Designing a minibinder against a Beauveria cell wall protein

The target is a cell wall protein from the fungus Beauveria, possibly represented here by a single domain. The site is helical and draws on two stretches of the chain. The binder is a 77-residue miniprotein. All structures and changes in binding described here come from computation, not experiment.

Target sequence: MKFSVQLALACFSVGVLSNATPRHPTTTIQNVIGECQTGVDNLDTECKAYDGGDTSLLQKTATTLVDIIVRGNTEIAVQPSLSLSATLELTTTVTTFIDHVKILTETLKAKRDVVKAALKCGLVRENIDVINTAAGTFIGTVVGKCNPLAQEVAKQKAQILQALLNGCKEDYSTVNCP

Starting binder: SKEALIEFISDIIRYLWLKYGMKNPIVRAAKRELIQKIKQVKGESDEELSDEEFEEELENIKNLPYMKEALKKKKQQ

Co-folded model of the target and the binder:
Amino acid sequence: MKFSVQLALACFSVGVLSNATPRHPTTTIQNVIGECQTGVDNLDTECKAYDGGDTSLLQKTATTLVDIIVRGNTEIAVQPSLSLSATLELTTTVTTFIDHVKILTETLKAKRDVVKAALKCGLVRENIDVINTAAGTFIGTVVGKCNPLAQEVAKQKAQILQALLNGCKEDYSTVNCP
Amino acid sequence: SKEALIEFISDIIRYLWLKYGMKNPIVRAAKRELIQKIKQVKGESDEELSDEEFEEELENIKNLPYMKEALKKKKQQ
């Protein structure tokens, strides 16, 4: 079949003629983690600026982070399993991301008294729960793409991130942030 | 983050050694790749290891503090 109208329309609708990036599963996963990191940093900025007033921007930023994580999880879930070399290439990206999450959790802890005085502990706790649920699914998906020979060690390293998320939840528990 | 990568690779090598043993041929290629990567990260080599170089590096890794302690504990059990 040559250059028919039907063939041209099919090619343009599928994106075969686009400059879409070739399949680079490691690059896709790294880009998704980078987008999550930007969302974390934006939330950290809004948390640092929070002085006890209106929470609309803080809430919008938290919702945006959840949307980034959920969409990113879908993008990673469709990637093929990684080679051992490709799994190792993720290490710096993941380590940097964990450092940024740690900064956010420290900021949230430092703001706990401001949030308490504003009577917003319940709101922040609900957002932490939604973020932690989405992040838990995301972590599981990333580990699941790692090479099978590295998955148990990758899971152990992912526990560092899970501990940060659990610590943040505890900092805003009904005991610590009534 | 060279340190985090070296630690991750070292943890994988330790896990594979303790779980599958030194002689398991299924994971031998994975161990070679991991050792090669550590050498690359440290700036020591970009070339594939010969069989002789690989065996030398396995012996060097066996003598690292983490590996000595892990092998000692396994032998005691």
């Amino acid at each position: 079949m040559k250059f028919s109208v039907q063939l041209a329309l099919a090619c343009f609708s599928v994106g075969v003629l686009s400059n879409a990036t070739p399949r680079h599963p490691t690059t896709t996963i790294q880009n998704v983690i980078g987008e999550c990191q930007t969302g974390v940093d934006n939330l950290d900025t809004e948390c640092k600026a929070y002085d006890g007033g209106d929470t609309s921007l803080l809430q919008k930023t938290a919702t945006t982070l959840v949307d980034i994580i959920v969409r990113g999880n879908t993008e990673i879930a469709v990637q093929p399993s990684l080679s051992l070399s490709a799994t190792l290439e993720l290490t710096t990206t993941v380590t940097t991301f964990i450092d940024h999450v740690k900064i956010l959790t420290e900021t949230l802890k430092a703001k706990r008294d401001v949030v308490k005085a504003a009577l917003k502990c319940g709101l922040v706790r609900e957002n932490i729960d939604v973020i932690n649920t989405a992040a838990g699914t995301f972590i599981g998906t990333v580990v699941g793409k790692c090479n099978p020979l590295a998955q148990e060690v990758a899971k152990q390293k992912a526990q560092i991130l899970q501990a940060l998320l659990n610590g943040c939840k505890e900092d805003y528990s009904t005991v610590n942030c009534p | 983050s060279k340190e985090a990568l070296i630690e991750f690779i070292s943890d994988i090598i330790r896990y594979l050694w303790l779980k599958y043993g030194m002689k398991n041929p299924i994971v031998r290629a994975a161990k070679r790749e991991l050792i090669q990567k550590i050498k690359q990260v440290k700036g020591e080599s970009d070339e594939e290891l010969s069989d002789e170089e690989f065996e030398e590096e396995l012996e060097n890794i066996k003598n690292l503090p983490y590996m000595k302690e892990a092998l000692k504990k396994k032998k005691q059990q």

One stretch of the site runs from target Leu84 to Thr95, the other from Leu149 to Lys157. The binder's first helix lies across both, and its second meets target Leu84 and Leu88. Each variant is made from the best design so far, called the reference, and compared with it.

The first variant, with glutamate in place of binder Ile26, ranks higher than the starting design. Neither side chain holds a steady contact with the target from this second-helix position, so contacts do not explain the gain. Glu26 is carried forward.

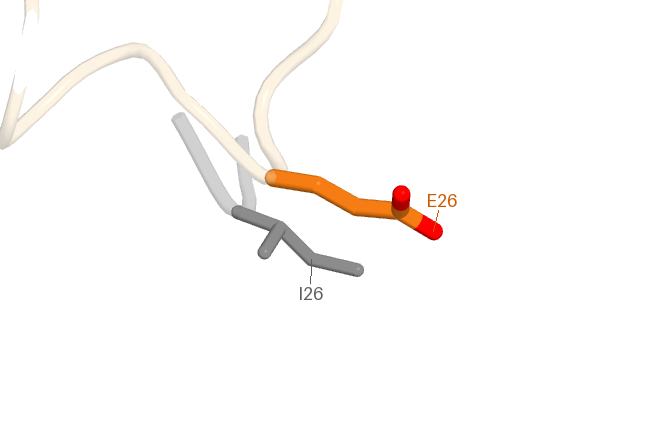
Glutamate in place of Ile26, with no target residue near enough to draw; close-ups show old side chains in gray, new ones in orange and target residues in blue. Each close-up shows one of several predicted models, with close polar atoms joined by dashes; the text follows the consensus of the predictions, so the two can differ.

Phenylalanine in place of binder Leu16 is predicted to be very damaging. Both residues rest against target Leu149 from the first helix. The partner is unchanged, which suggests that a broad, rigid ring fits this spot less well than branched leucine. Leu16 stays.

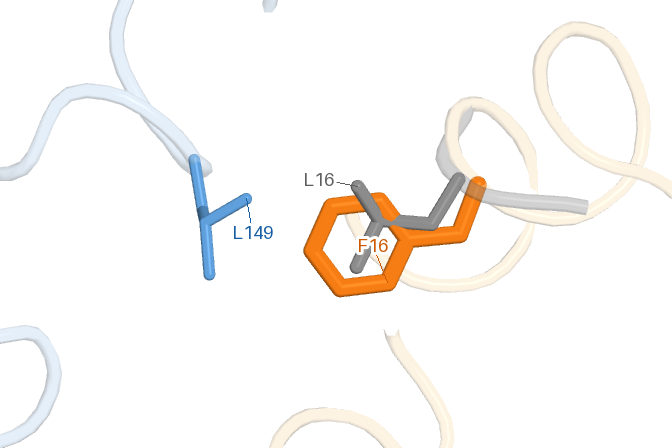
Phenylalanine in place of Leu16, beside target Leu149.

Alanine in place of binder Ile9, lysine in place of Ala29 and threonine in place of Leu64 together give a better predicted binder. Position 9, in the first helix, still reaches target Leu88 with only a methyl group. Position 29 in the second helix and position 64 in a loop have no steady target contact before or after. Binder Phe8 loses touch with target Thr91, and binder Glu33 with target Leu84. No one change can take the credit, and all three enter the reference.

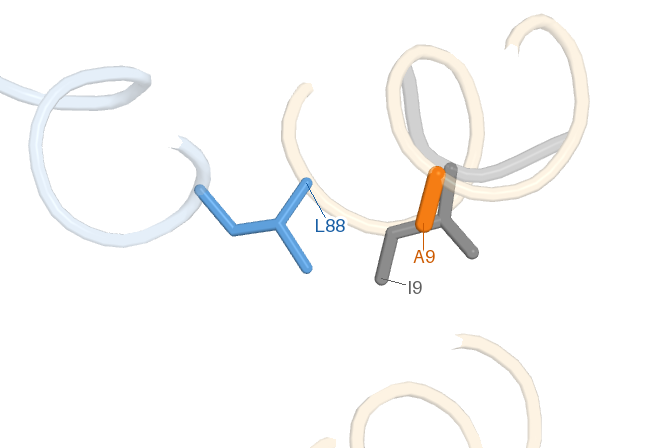
Alanine in place of Ile9, beside target Leu88.

With threonine in place of binder Ala4, tryptophan in place of Ala9 and isoleucine back in place of Glu26, the design ranks far lower. Thr4 sits against target Thr95, which alanine only grazed. Trp9 keeps the Leu88 contact and hydrogen bonds to target Thr91, while either residue at 26 just brushes target Leu149. Binder Leu5 trades target Leu88 for Thr92, Phe8 trades Thr87 for Thr91, and Ser1 loses a backbone hydrogen bond to target Thr92. The first helix seems to be seated differently, though the cause cannot be assigned to one change. None is kept.

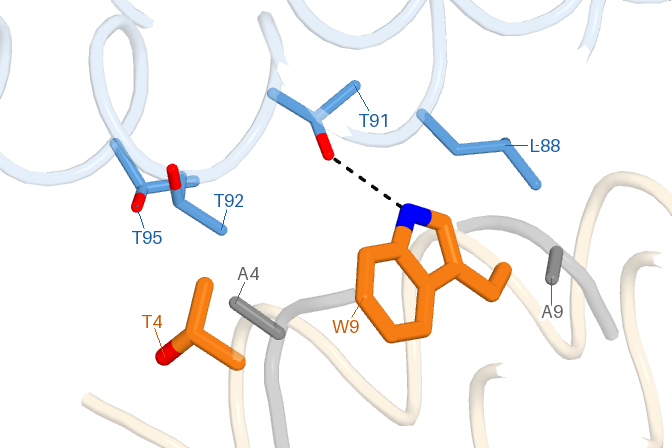
Tryptophan in place of Ala9 and threonine in place of Ala4, with target Leu88, Thr91, Thr92 and Thr95.

Phenylalanine in place of binder Trp17 is predicted to be tolerated, with no real gain. Neither ring engages the target steadily from this first-helix position. The reference keeps tryptophan.

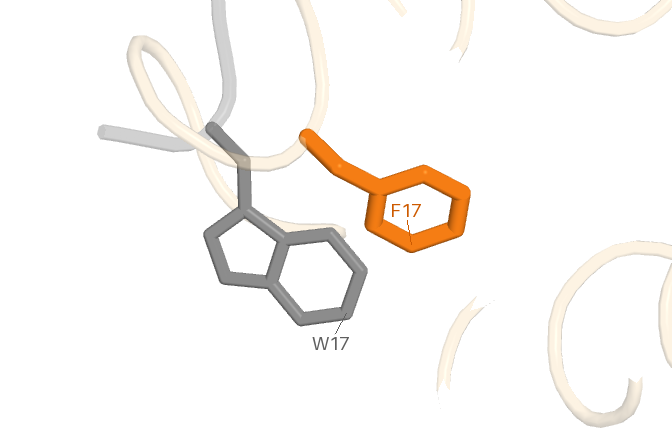
Phenylalanine in place of Trp17, with no target residue in drawing range.

Histidine in place of binder Lys37 leaves the ranking about level. Lysine lies against target Leu88 from the second helix. Histidine does too, and adds a contact with target Ser85 and a hydrogen bond to Glu89. Such a bond may do little more than replace bonds to water, and the change is not adopted.

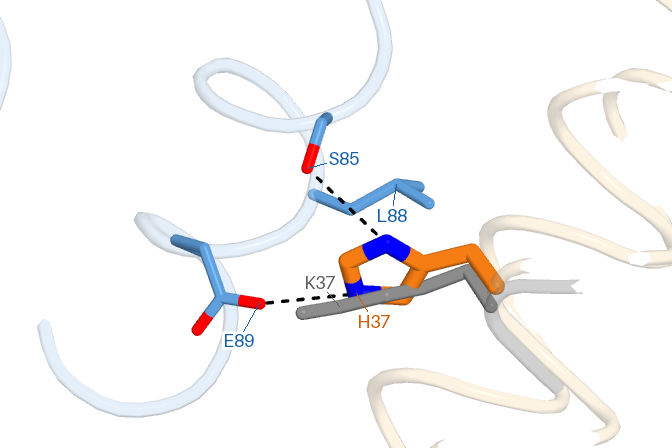
Histidine in place of Lys37, with target Ser85, Leu88 and Glu89.

Isoleucine in place of binder Lys31 is superior by the score. This second-helix position makes no steady target contact with either residue. An effect on the binder's own fold is possible, but the contacts offer no explanation. Ile31 joins the reference.

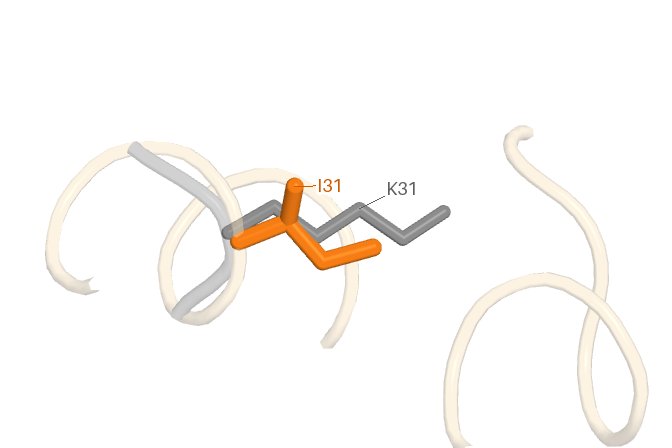
Isoleucine in place of Lys31, with no target residue close enough to show.

Tryptophan in place of binder Ala9, this time alone, makes a much poorer predicted binder. Where alanine met target Leu88, the indole leans on Thr91 and hydrogen bonds to it, and the whole pose shifts. Binder Leu5 leaves target Leu88 and Thr91 for Thr92 and Thr95, and the backbone hydrogen bond from Ser1 moves from target Thr92 to Asp99. The ring is probably too large for the space by Leu88, and could account for much of the earlier loss with Trp9. Ala9 stays.

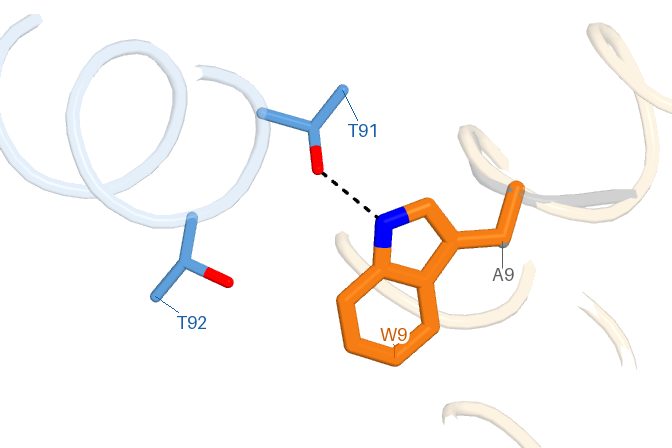
Tryptophan in place of Ala9, with target Thr91 and Thr92 and the old binder laid onto the new pose.

Proline in place of binder Ala4 ranks about the same as the reference. Alanine skims target Thr91 and Thr95, whereas proline settles against Thr95. Proline is often accepted in the first turn of a helix, which may explain why it costs nothing here. It is not carried forward.

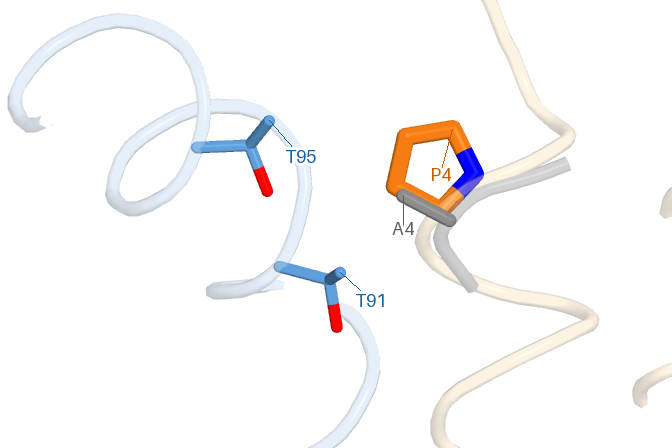
Proline in place of Ala4, with target Thr91 and Thr95.

Glutamine in place of binder Glu26 is also predicted to be neutral. The faint contact with target Leu149 disappears, and the negative charge seems dispensable. Since both residues are polar, the earlier gain may have come from removing a hydrophobic side chain. Glu26 remains.

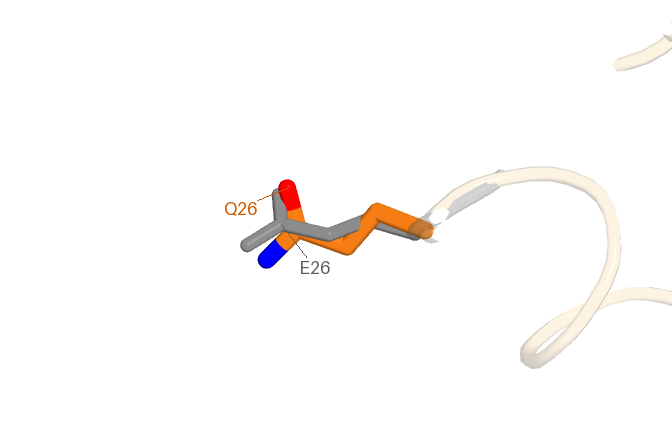
Glutamine in place of Glu26, with no target residue near enough to draw.

With glutamine in place of binder Lys37, the ranking hardly moves. Glutamine lies against target Leu88 as lysine and histidine do, so this contact apparently needs no positive charge. The reference retains lysine.

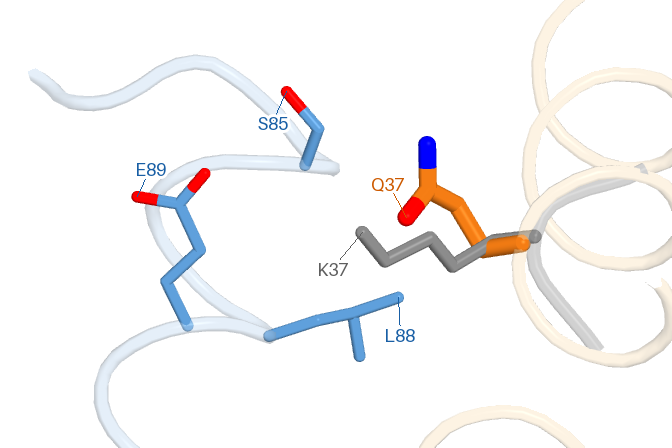
Glutamine in place of Lys37, with target Ser85, Leu88 and Glu89.

Methionine in place of binder Ala9 is inferior by the score. It keeps the contact with target Leu88, but binder Lys37 loses its own. Even a flexible side chain may crowd this spot and hold the second helix away, and the change is dropped.

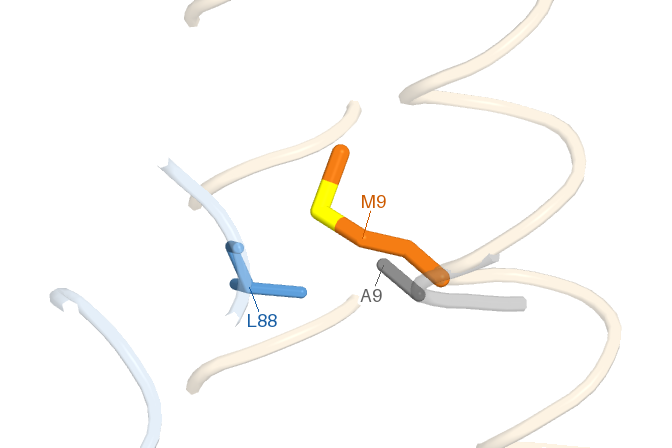
Methionine in place of Ala9, beside target Leu88.

Isoleucine in place of binder Leu5, leucine in place of Ala30 and glutamate in place of Leu34 are together predicted to be severely damaging. In the reference, Leu5 covers target Leu88 and Thr91, Ala30 lightly touches Leu84 and Leu149, and Leu34 covers Leu84 and Leu88. The variant cannot be placed reliably, so its contacts are unknown. A charge facing two leucines is a plausible cause, but no change is isolated, and all are discarded.

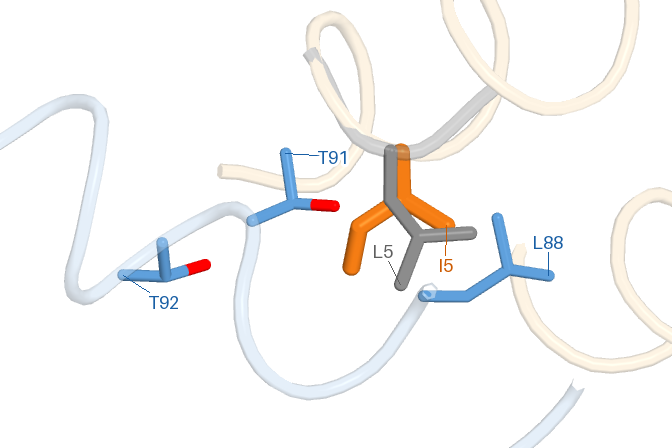
Isoleucine in place of Leu5, with target Leu88, Thr91 and Thr92 and the variant laid onto the earlier design's pose.

Valine in place of binder Ala30 ranks lower. It turns a light touch on target Leu84 and Leu149 into firmer contact with Leu149, but binder Leu34 and Lys37 both lose target Leu88. The added bulk may prop the second helix off the surface. Ala30 stays.

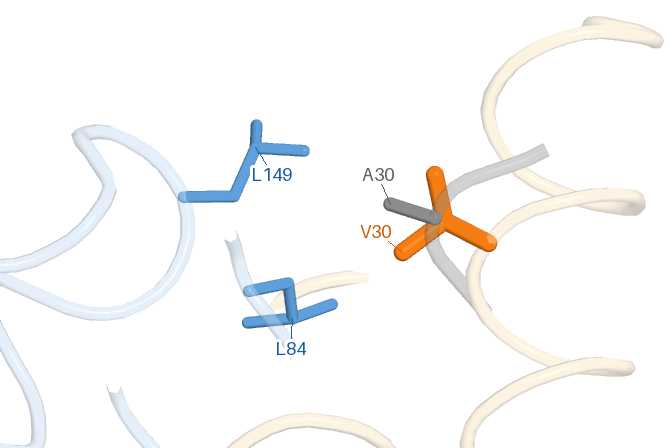
Valine in place of Ala30, with target Leu84 and Leu149.

Isoleucine back in place of binder Ala9, glutamate in place of Lys29 and aspartate in place of Ser45 yield a far poorer predicted binder. Position 9 still meets target Leu88, while position 29 and loop position 45 remain without steady target contacts. Binder Ser1 loses its hydrogen bond to target Thr92, and Phe8 loses Thr87. This fits crowding at position 9, although the added negative charges may contribute. The reference is unchanged.

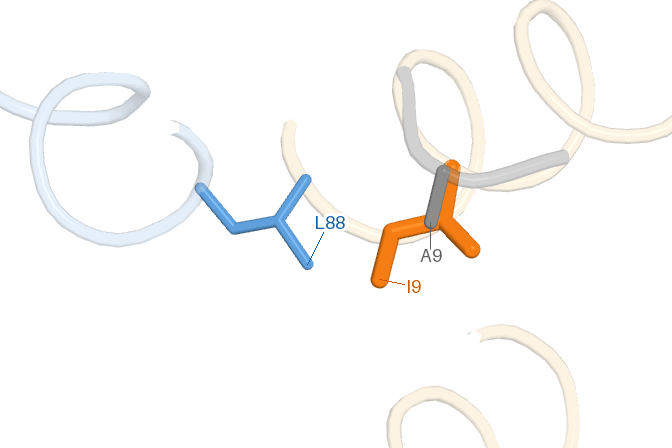
Isoleucine in place of Ala9, beside target Leu88.

The best design is the reference carrying Ala9, Glu26, Lys29, Ile31 and Thr64. It ranks far higher than the start, and its interface is predicted with confidence.

Final binder: SKEALIEFASDIIRYLWLKYGMKNPEVRKAIRELIQKIKQVKGESDEELSDEEFEEELENIKNTPYMKEALKKKKQQ

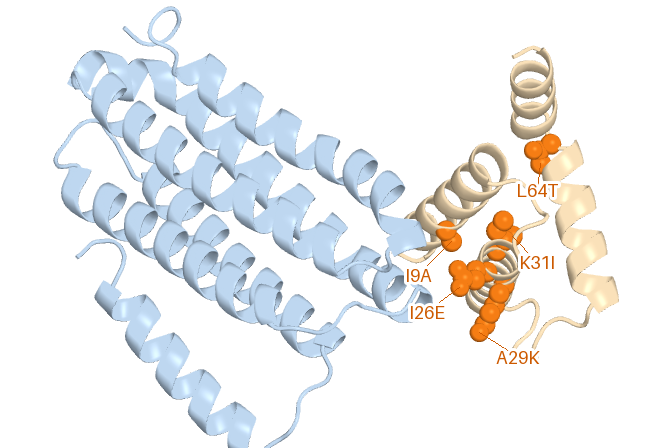
The final complex, with the target in pale blue, the binder in pale orange and side chains that differ from the start as orange spheres.

The predictions favor close hydrophobic packing around target Leu88, supplied by binder Leu5, Phe8, Ala9 and Leu34, with Lys37 alongside. On the other stretch, Phe8 and Ile12 cover target Ala150, Val153 and Ala154 between them, Tyr15 meets Glu152 and Val153, and Leu16 meets Leu149. Binder Glu7 and Asp11 form salt bridges with target Lys157, and the Ser1 backbone bonds to Thr92. Many of these residues are never varied, so their roles rest on the modelled structure alone.

Among the changes tried, the predictions favor alanine at binder positions 9 and 30, leucine over phenylalanine at 16, a polar residue at 26 and isoleucine over lysine at 31, while positions 4, 17 and 37 allow some latitude. They argue against bulk at 9 and 30 and, less certainly, against a charge at 34. Above all, they disfavor winning a new contact at the cost of the packing around target Leu88.